# Nanobody design review: integron gene cassette protein

The target is an integron gene cassette protein from Gammaproteobacteria.

Target sequence: MSISLFLEVEVGSSFEAVLQALDSIQVAYSDDLDKLQGYLPASNTGFGFRIVEPSEAVVAEGLEAEWRMGLLGSFHFRASGFECAWEEICRFIKRYAAVCESRFVLSFQFESIYAARFEQDLIFPDPAAP

Starting nanobody, numbered sequentially along the chain as the target is: EVQLLESGGGLVQPGGSLRLSCAASGRTVSSLGMAWFRQAPGKERELVSEIWSSGSIYYADSVKGRFTISRDNSKNTLYLQMNSLKPEDTAVYYCNAEDFSGFRVTDYWGQGTLVTVSS

Computed backbone of the complex, before any changes:
């Protein structure tokens, strides 16, 4: 069984910060014109990023974002590897949040929010909390 | 719940060595992301080194080649071996653990242990 997480990032964002974050955790990638893709090495999580133009409304459920999405990331992994994948994805998210100020939301298939920056702070919502 | 207890800090002369320990309880250190942070007076807390649950290790540029992070699963303890200490290494050193189970990120912090490097 495969799981997909989607990272919706505020319009005006570029691959530069994504590349910096990937480099800081020593992750290899293929950069081919309009997409950036690769695998996180410990979990073998597949990832991809693309610029979204024209910008789109943020899709994640329950979020009424004031900002529009202009960069879309995706992470794909097997459910049996969830914990290793989640750690690697979180390491990327933390590094990404440190190198840019873009707002973003990471969600399970555009539904439940698993990480976000709505204003200034990176948050990891508690599944049991409102 | 994870509890972390640092020890091993103290006063040491430049060029000296110290080994910091962080005893963990509640969870095995191998199931957690573990790290050492430090905070010098008047400065922001900075990452010194981390070891991921996968075994991946990171060192800040300022400590590469001098500091070594390790864990001992039988003692459930994280270590930081600090060699060739410099006055700029003076700080309170904190043990950090991160639990990634259940699509959560829960941080746990120790109380800190003071390292002073001075003549």

All structures and binding effects described here are computed predictions, and none has been measured.

Round 1. With Val105Leu in the binder's CDR3, the predicted complex seems about as tightly bound as the starting design. Valine lies against target Trp86 and Phe124, while leucine keeps Phe124 and trades Trp86 for Lys94. Elsewhere, binder Tyr58 settles against target Ile25 and Gln26 and forms a hydrogen bond to the Ile25 backbone. These gains may simply offset the lost contact with the tryptophan. The starting design remains the baseline.

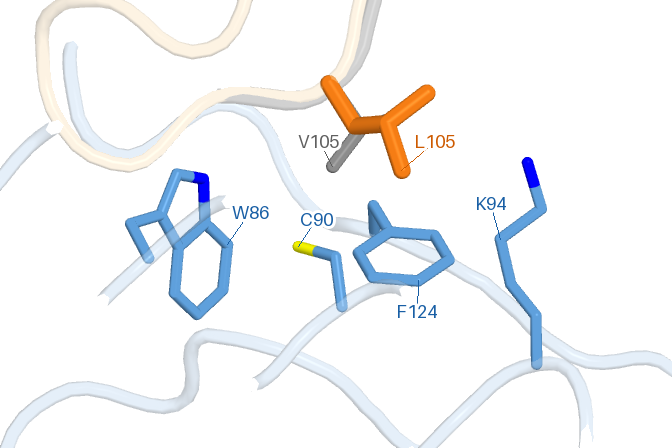
Val105Leu is shown with the old side chain in gray, the new one in orange, and target Trp86, Cys90, Lys94 and Phe124 in blue. These views use one predicted model apiece and draw its polar contacts as dashes; the text follows the consensus of the predictions, so the two can differ.

Round 2. The predicted outcome of Ser53Arg in CDR2 with Glu98Leu in CDR3 is a large loss of binding to the target. In the baseline, binder Ser53 hydrogen-bonds to target Glu87 through both backbone and side chain, and binder Glu98 forms salt bridges with target Arg91 and Lys94. The variant cannot be placed reliably, so its contacts are unknown. Arginine may be too large for the serine's position, and leucine offers nothing polar to the basic residues. Either could be responsible, and neither swap is kept.

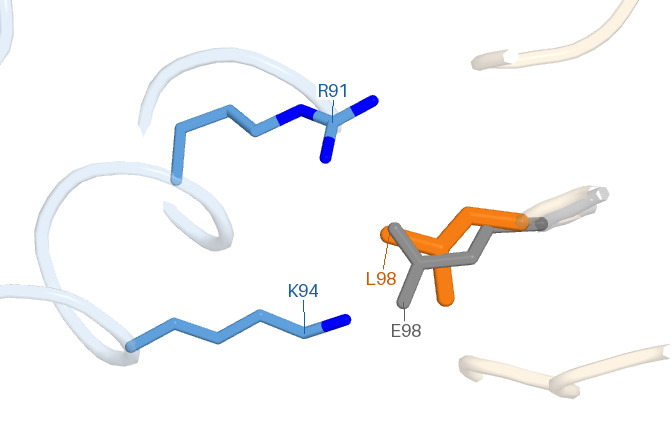
Glu98Leu is overlaid on the baseline pose beside target Arg91 and Lys94.

Round 3. According to the prediction, Trp52Tyr in CDR2 with Gly102Val in CDR3 makes the binder much worse at holding the target. Binder Trp52 spreads its broad ring across target Ile25, Glu87 and Arg91, whereas Gly102 only grazes target Phe82. No dependable pose emerges for the variant. Tyrosine would cover less surface, and valine, which branches close to the backbone, could restrict the shape of the loop. The effects cannot be separated, and the baseline stands.

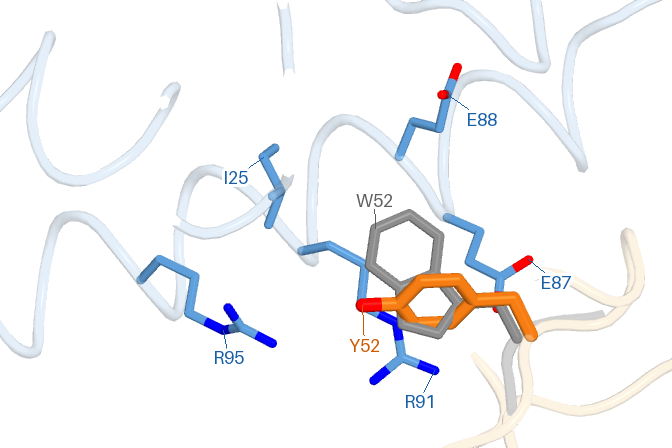
Trp52Tyr is overlaid on the baseline pose near target Ile25, Glu87, Glu88, Arg91 and Arg95.

Round 4. With Ser54Tyr in CDR2 and Arg104Leu in CDR3, the complex is predicted to be far more loosely bound. Binder Ser54 makes only glancing contact with target Ala42 and Glu87. Binder Arg104 does more, forming a salt bridge with target Asp126 and a backbone hydrogen bond to target Trp86. The variant's position on the target is uncertain. Leucine cannot pair with an aspartate, which makes it a plausible cause, but this round alone does not clear the tyrosine. Both swaps are dropped.

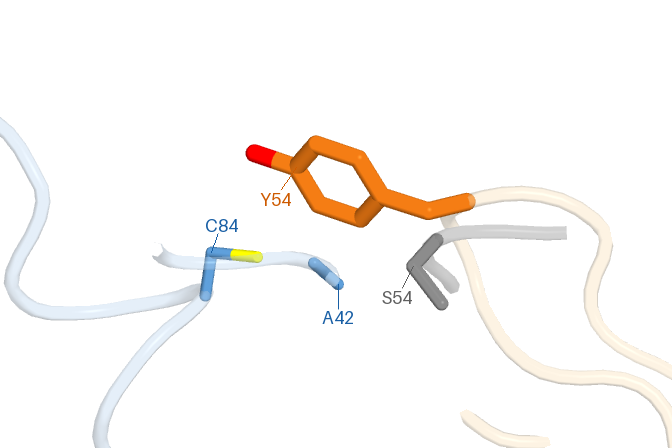
Ser54Tyr is overlaid on the baseline pose next to target Ala42 and Cys84.

Round 5. The computed outcome of Arg104Asn alone is a large loss of binding. Where the binder's arginine reaches from CDR3 to target Asp126 and hydrogen-bonds through its backbone to Trp86, the asparagine variant has no trustworthy pose. Asparagine is polar, but it is short and neutral, so this position probably needs length, positive charge or both. The result also suggests that removing the arginine could have been enough to account for round 4. Arg104 stays.

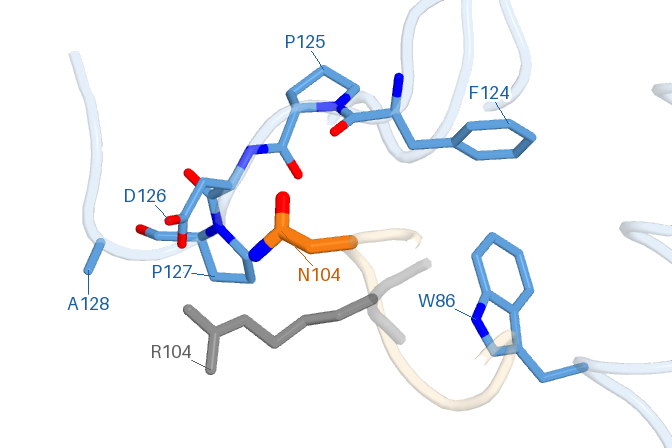
Arg104Asn is overlaid on the baseline pose with target Trp86 and the stretch from Phe124 to Ala128.

Round 6. The prediction is that Phe103Tyr in CDR3 makes the binder worse at holding the target. Phenylalanine nestles among target Phe77, Phe82, Trp86 and Tyr114. Tyrosine keeps Phe82 and Tyr114 and picks up Pro127, but it leaves Phe77 and Trp86, and the backbone hydrogen bond from binder Arg104 to Trp86 disappears. The added hydroxyl probably fits poorly in this aromatic pocket, shifting the ring and the neighboring backbone. The baseline is unchanged.

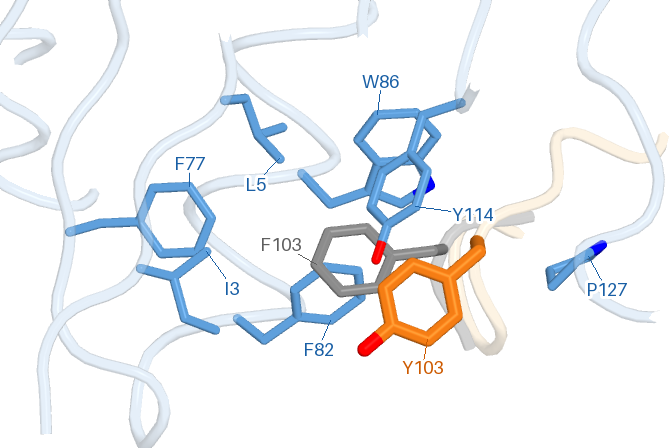
Phe103Tyr is shown among target residues including Phe77, Phe82, Trp86, Tyr114 and Pro127.

Round 7. With Phe100Ile and Phe103Tyr together in CDR3, the modelled complex seems far more loosely bound. Binder Phe100 normally lies along a target helix, against Trp86, Glu87, Cys90 and Arg91, while Phe103 fills the aromatic pocket. The variant yields no reliable set of contacts. Since Phe103Tyr alone has a milder predicted cost, Phe100Ile appears to add damage, perhaps because isoleucine cannot cover the helix as a flat ring does. Neither swap goes forward.

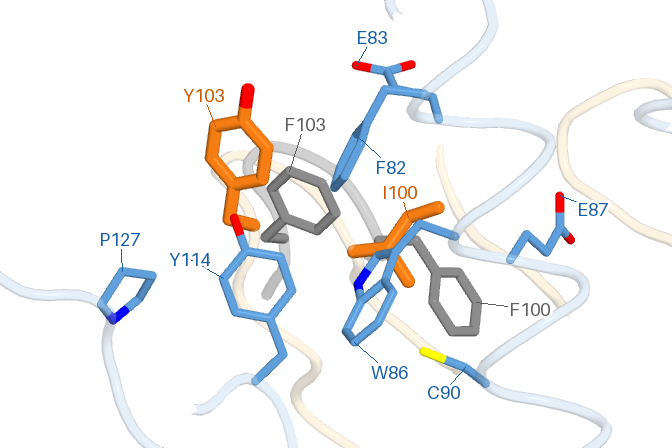
Phe103Tyr and Phe100Ile are shown with target Phe82, Trp86, Glu87, Cys90, Tyr114 and Pro127.

Round 8. The predicted outcome of Ser54Tyr in CDR2 with Phe103Pro in CDR3 is a gain in binding. Where serine only skims the surface, binder Tyr54 rests against target Ala42, Cys84, Glu87 and Glu88. Binder Pro103 gives up Phe77 but contacts target Phe82, Tyr114 and Pro127. The backbone hydrogen bonding to target Trp86 moves from binder Arg104 to Gly102 and Pro103. Arg104 also packs against target Asp126, while binder Trp52 loses Glu87. Tyrosine may add useful surface and proline may brace the loop against Trp86, though neither is tested alone. Both swaps enter the baseline.

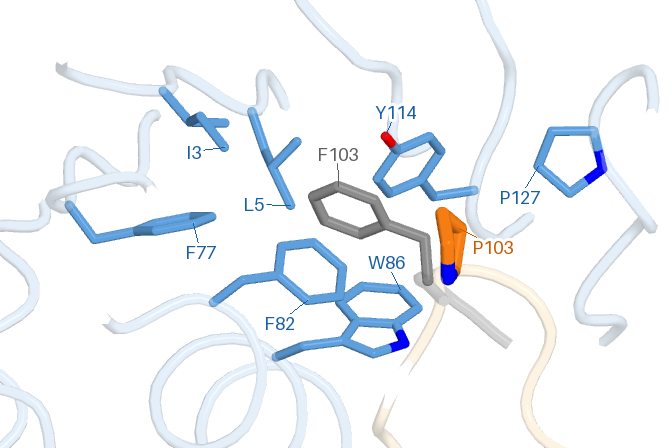
Phe103Pro is shown with target residues including Phe77, Phe82, Trp86, Tyr114 and Pro127.

Round 9. According to the prediction, Ser53Pro in CDR2 with Pro103Leu in CDR3 leaves the binder much worse at holding the target. The swaps fall on the serine that hydrogen-bonds to target Glu87 and the proline that sits against target Phe82, Tyr114 and Pro127, and the resulting pose is too uncertain to read. Proline at 53 has neither a hydroxyl nor a backbone NH to donate, while leucine at 103 would relax any constraint on the loop. Either might explain the result. The round 8 design remains the baseline.

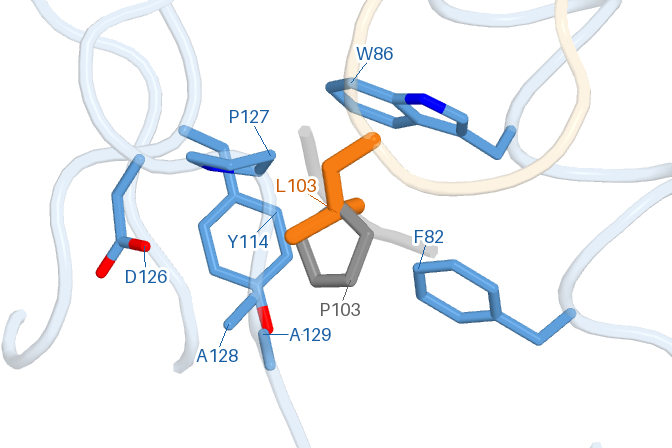
Pro103Leu is shown near target Phe82, Trp86, Tyr114 and the stretch from Asp126 to Ala129.

Round 10. With Tyr58Asp in CDR2 and Arg104Lys in CDR3, the predicted complex seems more tightly bound. Binder Tyr58 merely leans on target Arg95, whereas Asp58 forms salt bridges with Arg91 and Arg95. Binder Lys104 stays against target Asp126 without arginine's salt bridge, so a long, basic residue seems acceptable even without that bond. Binder Glu50 and Glu98 lose their bridges to Arg91, Trp52 trades target Ile25 for Glu87, and binder Asp99 comes close to the like charge of target Glu83. The new acid plausibly outweighs these costs, although its effect is not isolated. Both swaps are carried forward.

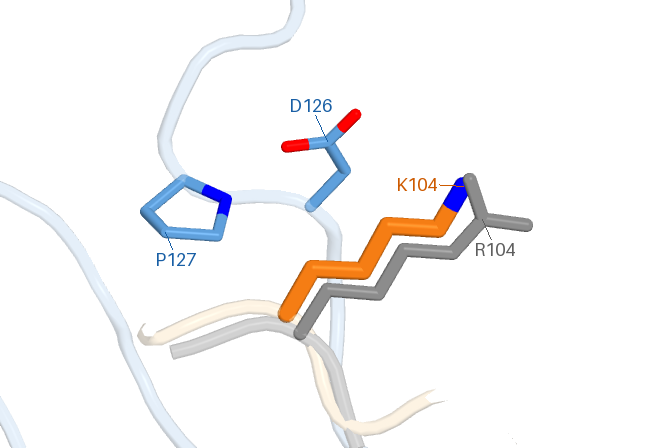
Arg104Lys is shown beside target Asp126 and Pro127.

Round 11. The outcome of Asp58Tyr in CDR2 with Ser101Gly in CDR3 is a predicted loss of binding. The restored tyrosine only brushes target Arg95, and the salt bridges from position 58 are gone. Binder Glu50 and Glu98 regain target Arg91, and Trp52 returns from target Glu87 to Ile25, but this apparently does not compensate. Position 101 has only faint contact with target Phe82 and Glu83 before and after. The result supports aspartate at 58, though glycine could also loosen the loop. The baseline keeps Asp58 and Ser101.

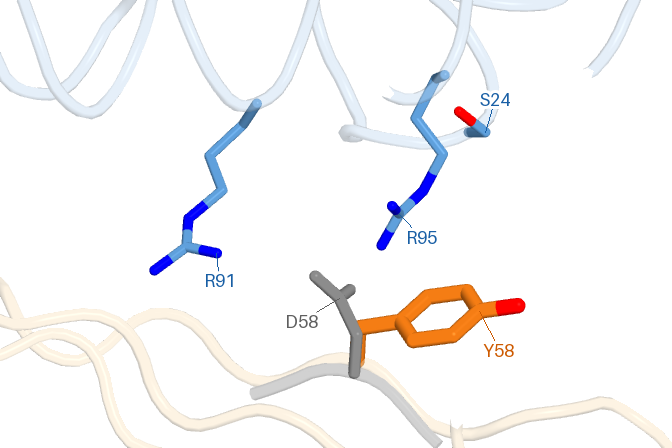
Asp58Tyr is shown with target Ser24, Arg91 and Arg95.

Round 12. In the prediction, Val105Ile in CDR3 makes the binder better at holding the target. Both side chains lie against target Trp86 and Phe124, so the contacts alone do not explain the gain. Isoleucine keeps valine's branch near the backbone and adds a carbon, which may fill the space more snugly. Leucine, which branches farther out, lost Trp86 in round 1, albeit in an earlier design. Ile105 joins the baseline.

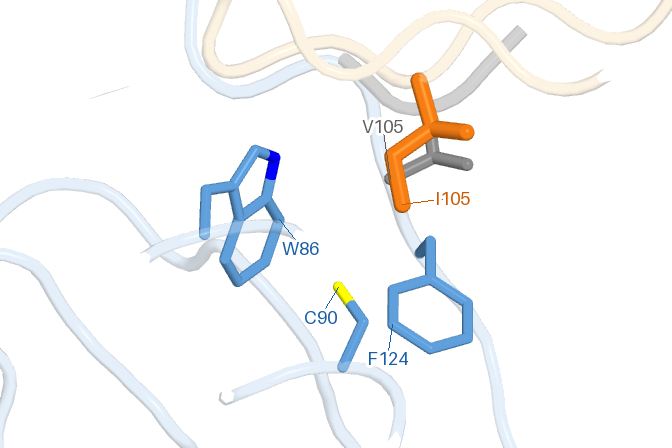
Val105Ile is shown against target Trp86, Cys90 and Phe124.

Round 13. With Glu50Gln in CDR2, the complex is predicted to be far more loosely bound. Binder Glu50 has only marginal contact with target Arg95 in this baseline, and the glutamine variant gives no credible pose. Direct contacts do not account for so large an effect. Because the swap preserves size but removes charge, Glu50 may help attract target Arg91 and Arg95 from a distance, or it may support the binder's own structure. The glutamate is retained.

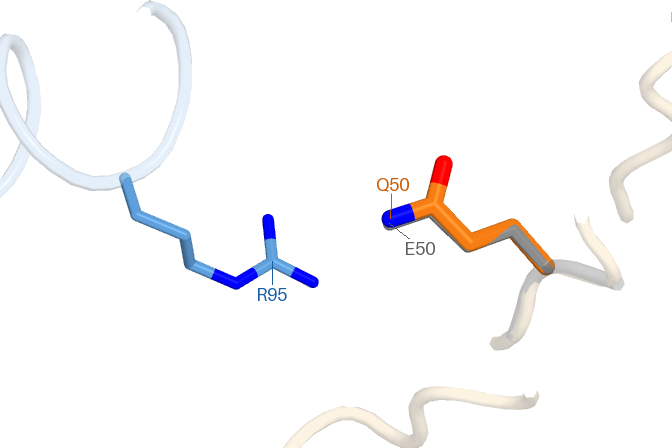
Glu50Gln is overlaid on the baseline pose near target Arg95.

Round 14. The computed outcome of Ser56Asp in CDR2 with Gly102Gln in CDR3 is a gain in binding. Binder Ser56 hydrogen-bonds to target Arg91, and Asp56 replaces that bond with a salt bridge and packing against the same residue. Binder Gln102 preserves glycine's backbone hydrogen bond to target Trp86 and adds no clear contact, though it shows that the position can take a side chain. The added charge pairing is the likelier explanation, but the swaps are only tested together. Both become part of the baseline.

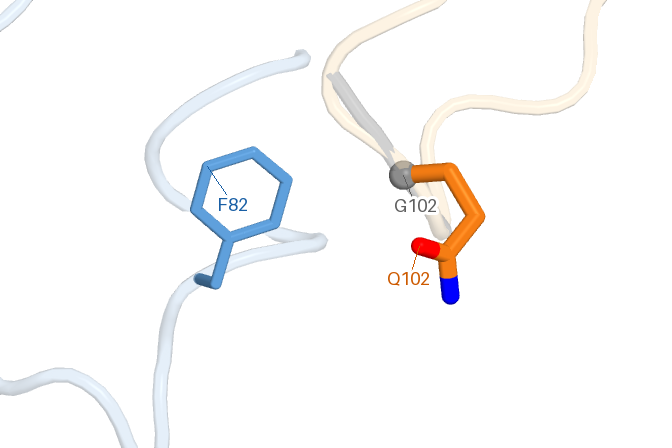
Gly102Gln is shown beside target Phe82.

Round 15. According to the prediction, Ser101Thr in CDR3 makes the binder no better or worse at holding the target. Serine now rests against target Glu83, and threonine does the same. The extra methyl group seems to find neither a new partner nor an obstacle. The baseline keeps Ser101.

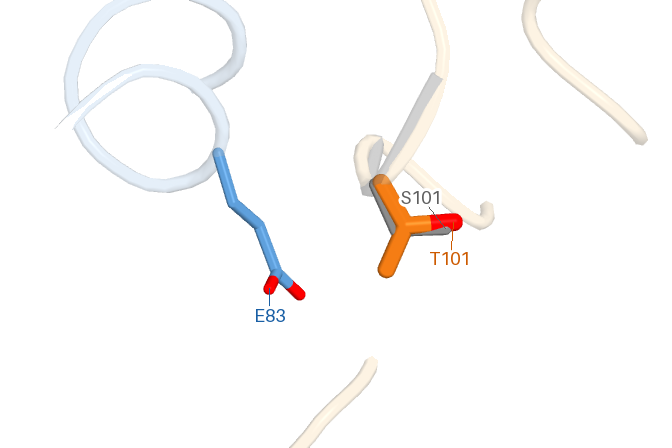
Ser101Thr is shown next to target Glu83.

Round 16. With Glu98Gln and Ser101Thr in CDR3, the modelled complex seems about as tightly bound as the baseline. The salt bridge from binder Glu98 to target Lys94 becomes a hydrogen bond from Gln98, and Thr101 again sits against target Glu83. Since the threonine alone makes little predicted difference, the charge at 98 appears dispensable in this design, at least when a polar contact remains. This contrasts with the same chemical change at position 50. Neither swap is adopted.

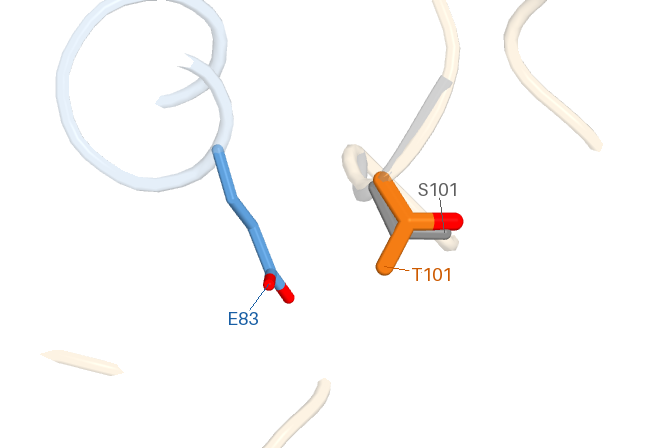
Ser101Thr is shown with target Glu83.

Round 17. The predicted outcome of Asp56Tyr in CDR2 is a large loss of binding. Aspartate packs and pairs with target Arg91, whereas tyrosine leaves that residue and only skirts target Ser24, Gln26 and Arg95. Binder Glu50 recovers a salt bridge with Arg91, which is evidently not enough. Serine and aspartate both engage Arg91, so position 56 appears to suit a short polar side chain that can accept a hydrogen bond from the arginine. Asp56 stays.

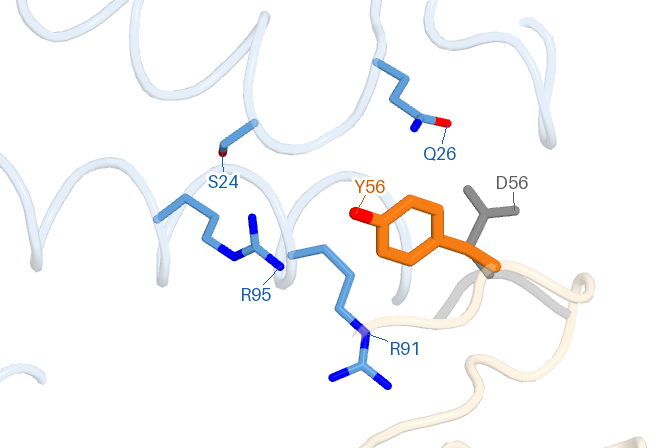
Asp56Tyr is shown with target Ser24, Gln26, Arg91 and Arg95.

The best design is the one from round 14, which carries Ser54Tyr, Ser56Asp, Tyr58Asp, Gly102Gln, Phe103Pro, Arg104Lys and Val105Ile. It is predicted to bind far better than the start, and its interface is modelled with confidence.

Final sequence: EVQLLESGGGLVQPGGSLRLSCAASGRTVSSLGMAWFRQAPGKERELVSEIWSYGDIDYADSVKGRFTISRDNSKNTLYLQMNSLKPEDTAVYYCNAEDFSQPKITDYWGQGTLVTVSS

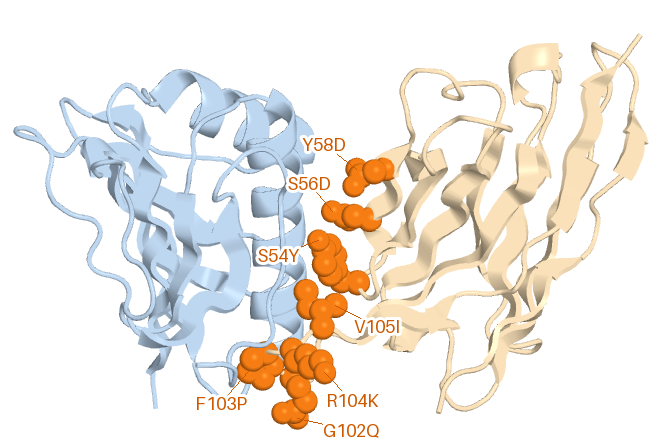
The whole final complex is shown with the target in pale blue, the binder in pale orange, and side chains that differ from the start as orange spheres.

Against this target, the predictions favor an acidic CDR2 facing the helical residues Arg91 and Arg95. Binder Asp56 and Asp58 make the salt bridges, and Glu50 is worth keeping despite its slight direct contact. Beside them, binder Trp52 covers target Glu87 and Arg91, Ser53 hydrogen-bonds to Glu87, and Tyr54 lies against Ala42, Glu87 and Glu88.

In CDR3, the predictions favor a close fit around target Trp86. The binder supplies an aromatic ring at 100, backbone hydrogen bonds from 102 and 103, a compact proline at 103 against target Phe82, Tyr114 and Pro127, and isoleucine at 105 against Trp86 and Phe124. Position 104 appears to need a long, basic side chain near target Asp126. There is more freedom at 98, where glutamate or glutamine can meet target Lys94, and at 101, which takes serine or threonine.

The single swaps predicted to weaken binding, and so best avoided, are glutamine at 50, tyrosine at 56 or 103, and asparagine at 104. Replacing binder Trp52, Ser53 or Phe100, returning to tyrosine at 58, or putting leucine at 98, 103 or 104 also looks risky, although that evidence comes only from paired swaps.